A nanobody interface with a DUF4249 family protein

The starting design was a 116-residue nanobody, modelled against several strands and neighboring loops of a DUF4249 family protein from Ignavibacteria. All structures and outcomes described here were computed, not measured.

Target sequence: MKKFLEILLITTMLLFFSLSCREEVIEPNIFVENVNDPVQLNERNSYTFLLNANSFSMDLTVFPFINSSRSRISVTLIDYQAGYAKLTIQDYDNRERYTYFAAEDISLYTDIIDGYIPESVIIRTEDFSGKIKIELRKSL

Starting nanobody: QVQLQESGGGLVQAGGSLRLSCVASGRTISEVVMVWFRQAPGKERKFVAAIFKGGTTYAESVKGRFTISRDNAKNTVHLQMNSLKPEDTAVYYCHSFKNAPADSYWGKGTQVTVSS

Co-folded model of the target and the binder:
Amino acid sequence: MKKFLEILLITTMLLFFSLSCREEVIEPNIFVENVNDPVQLNERNSYTFLLNANSFSMDLTVFPFINSSRSRISVTLIDYQAGYAKLTIQDYDNRERYTYFAAEDISLYTDIIDGYIPESVIIRTEDFSGKIKIELRKSL
Amino acid sequence: QVQLQESGGGLVQAGGSLRLSCVASGRTISEVVMVWFRQAPGKERKFVAAIFKGGTTYAESVKGRFTISRDNAKNTVHLQMNSLKPEDTAVYYCHSFKNAPADSYWGKGTQVTVSS
Repeated sequence: MKKFLEILLITTMLLFFSLSCREEVIEPNIFVENVNDPVQLNERNSYTFLLNANSFSMDLTVFPFINSSRSRISVTLIDYQAGYAKLTIQDYDNRERYTYFAAEDISLYTDIIDGYIPESVIIRTEDFSGKIKIELRKSL
Repeated sequence: QVQLQESGGGLVQAGGSLRLSCVASGRTISEVVMVWFRQAPGKERKFVAAIFKGGTTYAESVKGRFTISRDNAKNTVHLQMNSLKPEDTAVYYCHSFKNAPADSYWGKGTQVTVSS
């Protein structure tokens, strides 16, 4: 009994360490199935935008709940075909402080924005075809 | 300060051609995204074409008829418009922006009128 439990515990720990040693490329392969129907998750200190686009033009303004002047932005774009997506972040004075233009496949783009609280995020697409994920999260 | 000046608009018959130019000052166009938009009376501005470091992209309504290009020596972006249709009638605006930090500018526009 005790030796079996010890062997099971060691085996479980080895399996756990194996899984922990994997390089976690956190590329959430999250895409929405519905075409031209964006999905948003606007949570405390975390905003996510997902779009599966086919010749889609849109203009969306969102007000994230980020309570920090330091944030991380992430962009993934797969199956790019045409058009573009553009992300703009404004501060409290409606000044455009950050812009990101996406018109190619992007495995993972990340950047830190610092020195202002993101008050609004403007996401525009222009005849855009592709699958895009945009994240804005509080950074430490 | 960045300034964008469009030129080359005018009146043209359907099937004709025009070449628009946008001269930039205070900004090196090879380092930024340059976009043409157009606005018909009573409508919102619509994307036409963009040029950036990685290439070009076009609105579906102009693909195959319009060509965006740049002349880095003259710091000028062009829009070659062929096979013009009355639906192409609009004020055409040059727009410039770069990725972070954000920095965007608009030209004053040039009128294009396509008669049938």

Numbering runs sequentially along each chain, not by an antibody scheme, and all mutations are in the binder. Three binder side chains gathered around the target's Phe101: Val33 from CDR1, Phe52 from CDR2 and Phe97 from CDR3. CDR3 continued along target residues Glu96 to Phe101, with its Asn99 and Ala100 hydrogen-bonded to the target backbone. Framework Phe47 rested against the target's Tyr84 and Glu126, while the binder's Thr57 and Glu60 hydrogen-bonded to target Gly83 and Asp127, respectively. Each candidate was built from and compared with the best design so far, called the template.

Predicted binding after p.Phe52Asp and p.Thr57Val was far worse than that of the template. The binder's Phe52 had covered target Phe101 and Ala103, and its Thr57 had bonded to the backbone of target Gly83. The candidate could not be placed reliably on the target. Putting a charge against a hydrophobic patch was a plausible cause, although the two mutations were not separated here.

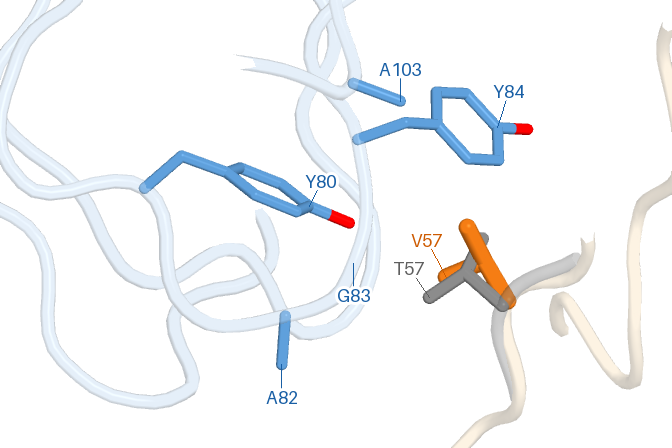
The p.Thr57Val mutation is overlaid on the template's pose, with the old side chain gray, the new one orange and target residues, including Gly83 and Tyr84, blue. Dashes in these pictures mark polar contacts in a single prediction; only those that persist from model to model count as bonds in the text.

The combined effect of p.Thr57Ile, p.Pro101Gly and p.Ala102Pro on computed binding was about null. The binder's Ile57 traded the hydrogen bond to target Gly83 for packing against target Tyr84 and Phe101. Its Gly101 gained a backbone hydrogen bond with target Thr99, and its His95 bonded to target Lys86, but Pro102 kept only Arg97 of alanine's three target partners. Gains and losses may have cancelled, and the template was kept.

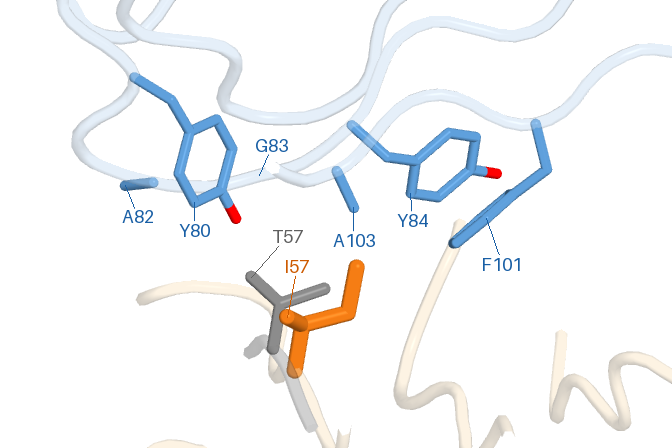
The p.Thr57Ile mutation is shown with target Gly83, Tyr84 and Phe101.

It seemed that p.Val33Asn, p.Phe52Val and p.Asn99Ile left predicted affinity far lower. All three original residues had touched the target's Phe101, two by packing and one through a hydrogen bond to its backbone. No convincing complex emerged, perhaps because that site was disturbed from three directions at once.

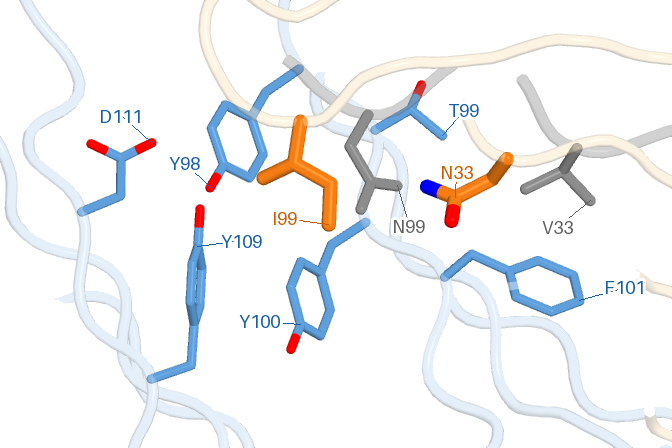
The p.Asn99Ile and p.Val33Asn mutations appear with target Thr99, Tyr100 and Phe101.

With p.Phe52Pro alone, modelled binding was much worse than the template's, and the binder's position became uncertain. Proline offers no aromatic face to lay against target Phe101 and Ala103, and it also restricts the backbone. Lost packing or a distorted CDR2 could each account for the result.

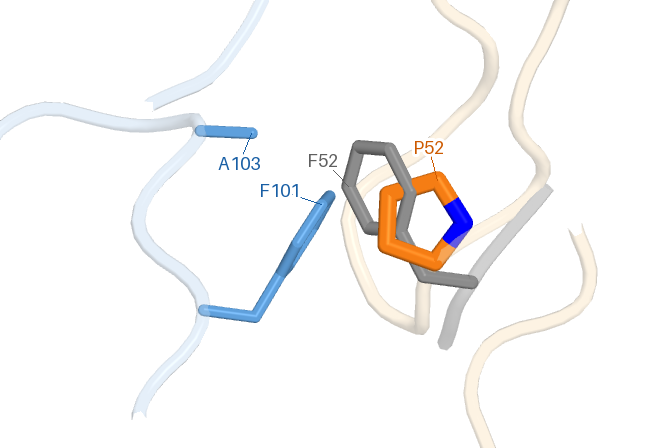
The p.Phe52Pro mutation is overlaid on the template's pose beside target Phe101 and Ala103.

The predicted effect of p.Phe97Ile on binding was unfavorable. The binder's ring had spanned target Lys86, Thr99 and Phe101, whereas isoleucine reached only the last two. Other binder residues also lost packing against target Gly83, Tyr98 and Thr99, which suggested that the flat ring helped to seat the wider interface.

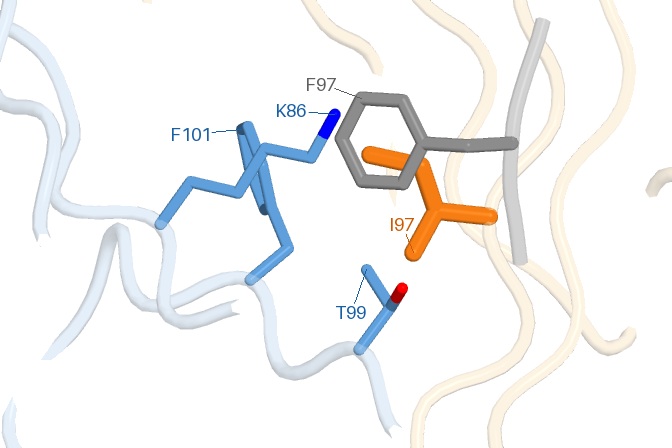
The p.Phe97Ile mutation is shown among target Lys86, Thr99 and Phe101.

The mutation p.Ala50Leu appeared to leave computed affinity much lower. This CDR2 alanine had only grazed the target's Tyr84, and with leucine there was no dependable binding arrangement. A light contact need not mean spare room, and the larger side chain probably crowded the interface.

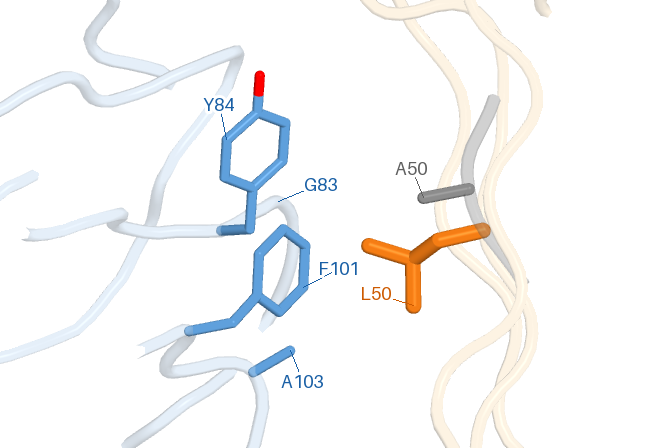
The p.Ala50Leu mutation appears with target Gly83, Tyr84 and Phe101.

Binding after p.Val33Tyr, p.Asn99Ile and p.Ala100Ser was predicted to be far worse than the template's. The binder's Val33 and Asn99 had both engaged target Phe101, and its Ala100 had lain against target Tyr98. Added bulk at binder position 33 and the missing amide at 99 were both reasonable suspects, but no trustworthy structure was available to distinguish them.

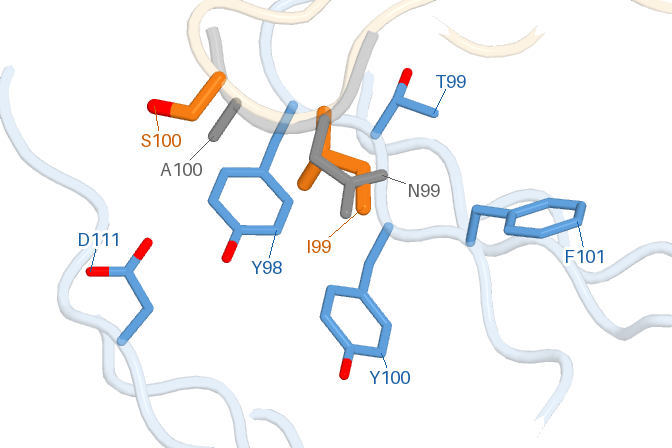
The p.Asn99Ile and p.Ala100Ser mutations are overlaid on the template's pose along target Tyr98 to Phe101.

For p.Phe97Leu, the computed effect on binding was strongly unfavorable. The candidate found no settled position on the target. Leucine is hydrophobic but not flat, so hydrophobicity alone was apparently insufficient to replace the ring lying across target Lys86, Thr99 and Phe101.

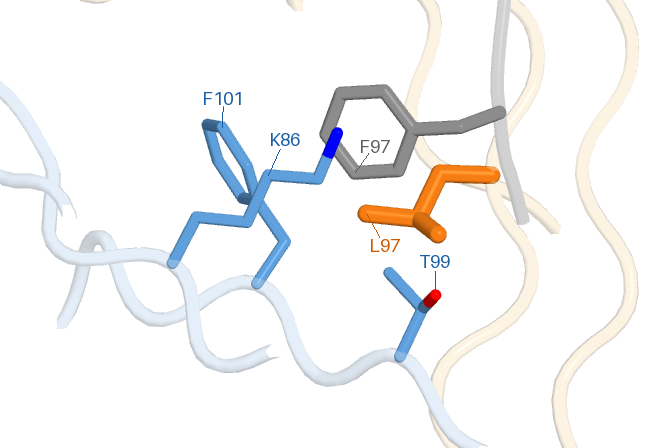
The p.Phe97Leu mutation is drawn with target Lys86, Thr99 and Phe101.

It seemed that p.Phe97Tyr left expected affinity far lower. Tyrosine kept the ring that had met target Lys86, Thr99 and Phe101 and added only a hydroxyl, yet no reliable complex resulted. The site may have lacked either space or a hydrogen-bonding partner for that group.

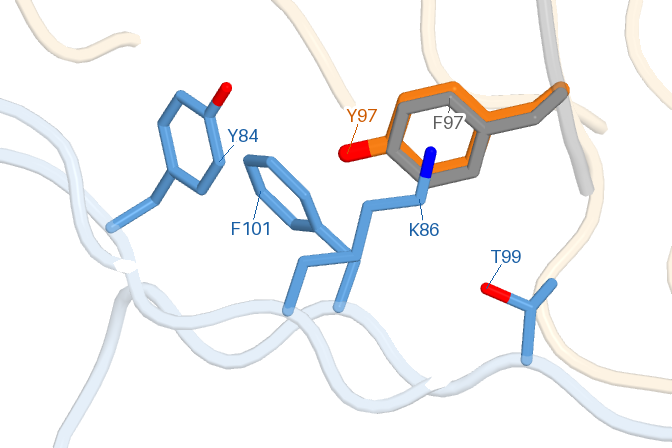
The p.Phe97Tyr mutation is shown near target Tyr84, Lys86, Thr99 and Phe101.

Modelled binding after p.Phe52Gly, p.Phe97Tyr and p.Asn99Glu was far worse than that of the template, which was still the starting design. Three contacts with target Phe101 were altered, and the binder could not be positioned with confidence. The tyrosine had been enough to do this alone, so little could be learned about the other two mutations.

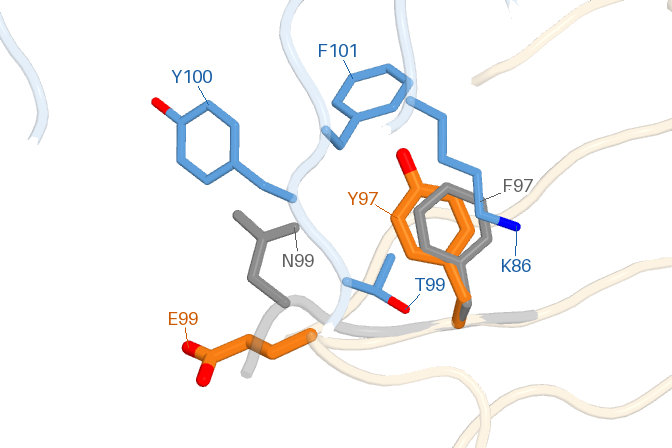
The p.Asn99Glu and p.Phe97Tyr mutations are overlaid on the template's pose with target Lys86, Thr99, Tyr100 and Phe101.

Together, p.Ile29Val, p.Ala100His and p.Pro101Gly had a favorable effect on predicted binding, and this candidate became the template. The binder's His100 kept the backbone bond with target Thr99. Where alanine had touched target Tyr98, histidine lay against target Tyr100 and Tyr109 and hydrogen-bonded to the latter. The binder's Pro101 had only brushed target Arg97, while glycine, which has the backbone NH that proline lacks, added another backbone bond with target Thr99. Nearby, the binder's Asn99 shifted its packing from target Thr99 to Phe101, and its Ala102 lost touch with target Glu96. Binder position 29 made no lasting contact in either form. The CDR3 changes were thus the likelier explanation, though none was isolated.

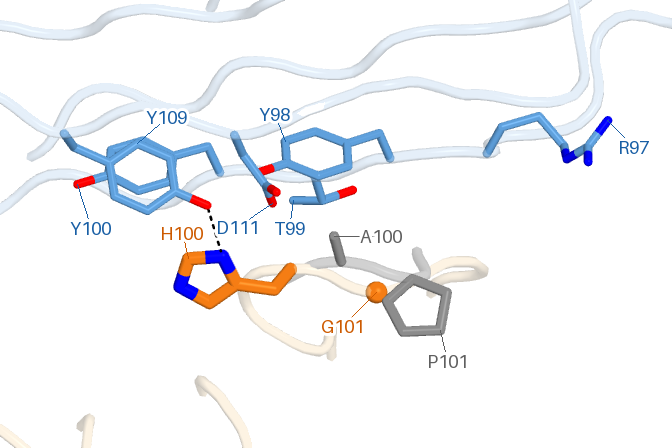
The p.Ala100His and p.Pro101Gly mutations appear with target Tyr98, Thr99, Tyr100 and Tyr109.

The mutation p.Gly55Arg appeared to leave modelled affinity lower. This CDR2 glycine had made no consistent contact, and arginine formed a salt bridge with target Glu104. However, the binder's Phe52 came away from target Ala103. Exposed salt bridges compete with water, and this one may not have repaid the lost packing or the loss of glycine's backbone freedom.

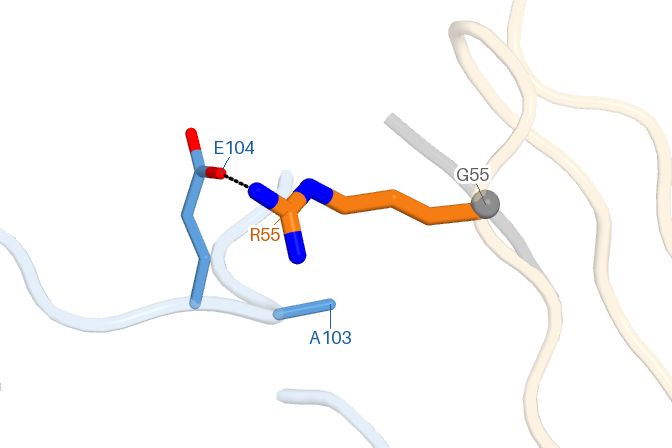
The p.Gly55Arg mutation is shown beside target Ala103 and Glu104.

Predicted binding after p.Val32Leu and p.Asp103Gly was better than the template's, and both mutations were carried forward. The contacts did not explain why. Binder position 32 had no steady target partner, and position 103 only skimmed target Glu96 before and after. Removing a negative charge near that glutamate was one possible contribution.

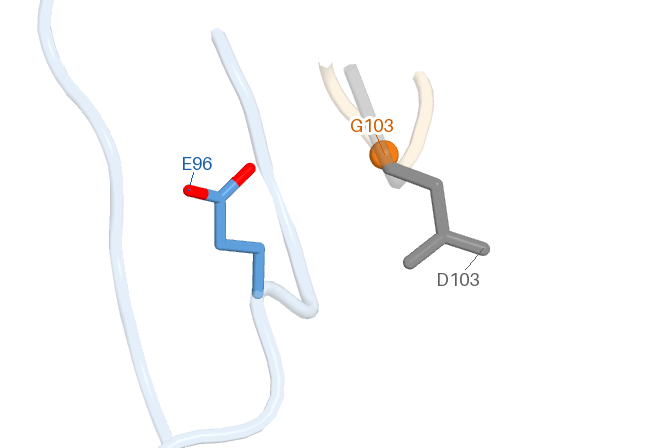
The p.Asp103Gly mutation is drawn with target Glu96.

On its own, p.Asn99Ile had a strongly unfavorable effect on computed binding. Asparagine had packed against target Phe101 and bonded to its backbone, while isoleucine, whose side chain cannot hydrogen-bond, hardly met the target. The binder's His100 also lost its bonds to target Thr99 and Tyr109, and its Phe97 lost contact with target Thr99. The amide therefore seemed to hold this part of CDR3 in register.

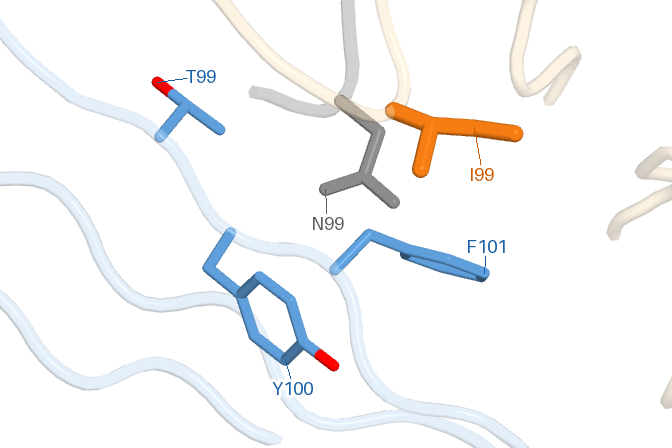
The p.Asn99Ile mutation is shown along target Thr99, Tyr100 and Phe101.

It seemed that p.Phe52Trp and p.Thr57Val left predicted affinity about where it was, and neither was adopted. Tryptophan retained the contacts with target Phe101 and Ala103 and extended to Glu104. Valine still touched target Gly83 but lost the hydrogen bond, and some packing against target Tyr84 and Asp127 disappeared elsewhere. Since valine was tolerated here, aspartate was probably the main problem when p.Thr57Val was paired with p.Phe52Asp.

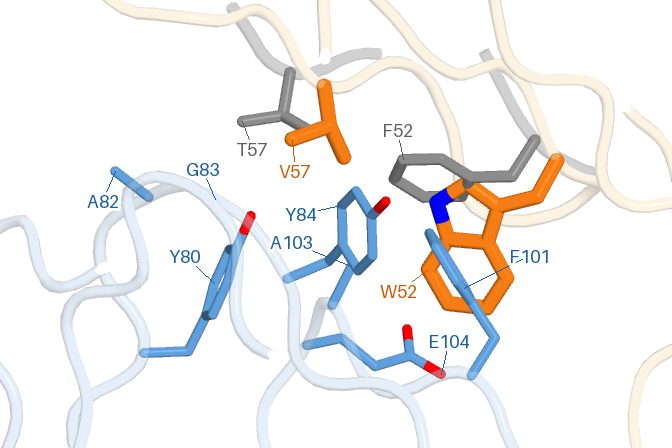
The p.Thr57Val and p.Phe52Trp mutations appear with target Gly83, Phe101, Ala103 and Glu104.

Modelled binding after p.Ser104Arg was on par with that of the template, which stayed unchanged. Serine's hydrogen bond to target Glu96 gave way to packing and a salt bridge with the same residue. The arginine also came close to the target's Lys86, where repulsion may have offset the gain.

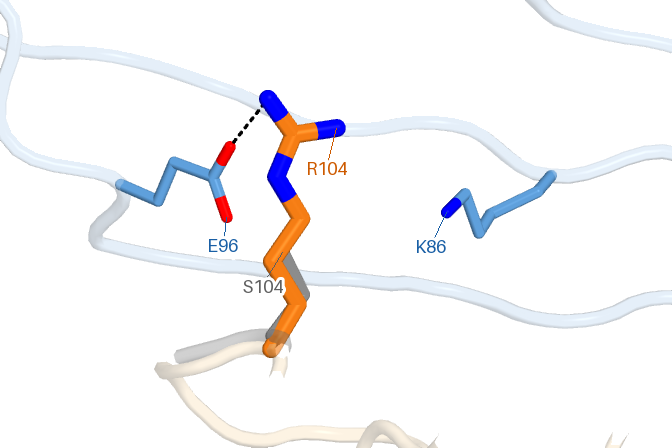
The p.Ser104Arg mutation is shown with target Lys86 and Glu96.

The computed effect of p.Val35Ile on binding was favorable, and it entered the template. Both side chains at this CDR1 position rested against target Tyr84, and the extra carbon may have filled that space more fully. The binder's Gly103 also gained a backbone hydrogen bond with target Glu96, while its Phe37 and Ala50 lost packing against target Glu126 and Tyr84, respectively. This pattern suggested a small shift in how the nanobody sat.

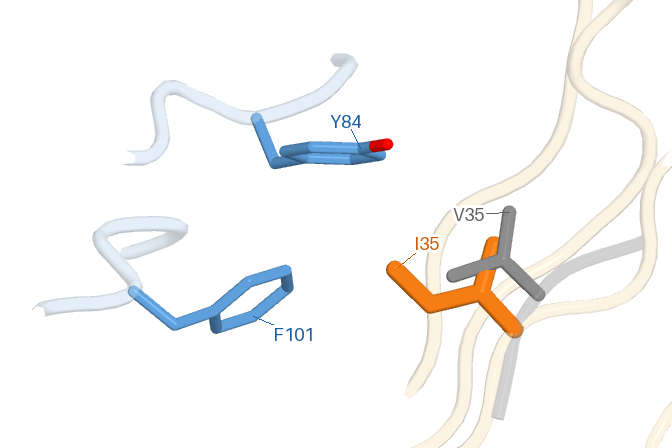
The p.Val35Ile mutation appears beside target Tyr84 and Phe101.

The pair p.His100Leu and p.Ser104Gly appeared to leave expected affinity lower. Leucine preserved the backbone bond with target Thr99 and the packing against target Tyr100, but no longer engaged target Tyr109. Glycine gave up serine's hydrogen bonds to target Glu96. Either loss could have been responsible.

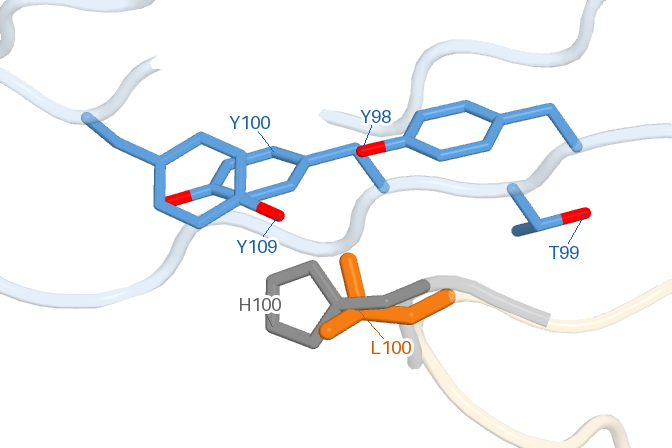
The p.His100Leu mutation is drawn with target Thr99, Tyr100 and Tyr109.

The best design overall carried p.Ile29Val, p.Val32Leu, p.Val35Ile, p.Ala100His, p.Pro101Gly and p.Asp103Gly. Its predicted binding was far better than that of the starting design, and its interface was modelled with confidence.

Final nanobody: QVQLQESGGGLVQAGGSLRLSCVASGRTVSELVMIWFRQAPGKERKFVAAIFKGGTTYAESVKGRFTISRDNAKNTVHLQMNSLKPEDTAVYYCHSFKNHGAGSYWGKGTQVTVSS

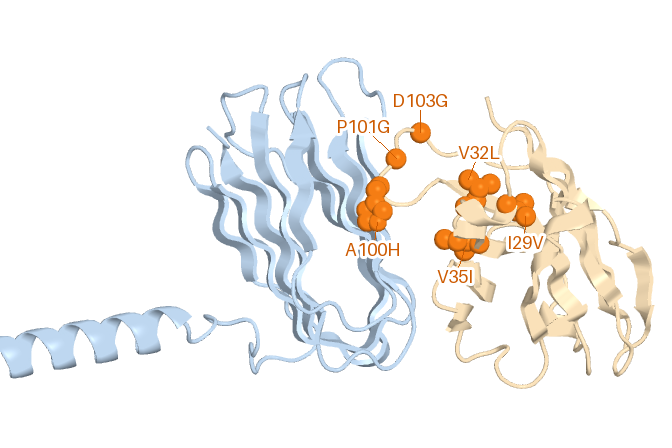
The whole final complex shows the target in pale blue and the binder in pale orange, with side chains that differ from the start as orange spheres.

Against this target, the predictions favored a closely fitted hydrophobic cluster around its Phe101, supplied by the binder's Val33, Phe52 and Phe97. No replacement tried at binder position 97 matched phenylalanine, while position 52 seemed to need an aromatic ring and tolerated tryptophan. Around the target's Tyr84, the favored binder had isoleucine at 35, retained Phe47 and kept a small residue at 50.

Along CDR3, the predictions favored hydrogen bonds: binder Asn99 to the backbone of target Phe101, binder His100 to target Thr99 and Tyr109, binder Gly101 to target Thr99, and binder Gly103 and Ser104 to target Glu96. Of these residues, only Asn99 was shown to matter by a single mutation. Arginines that formed salt bridges from binder positions 55 and 104 brought no predicted gain. The binder changes that the predictions most clearly advised against were removing the ring at 52, altering it at 97, adding bulk at 50 and replacing the amide at 99 with a hydrophobic side chain.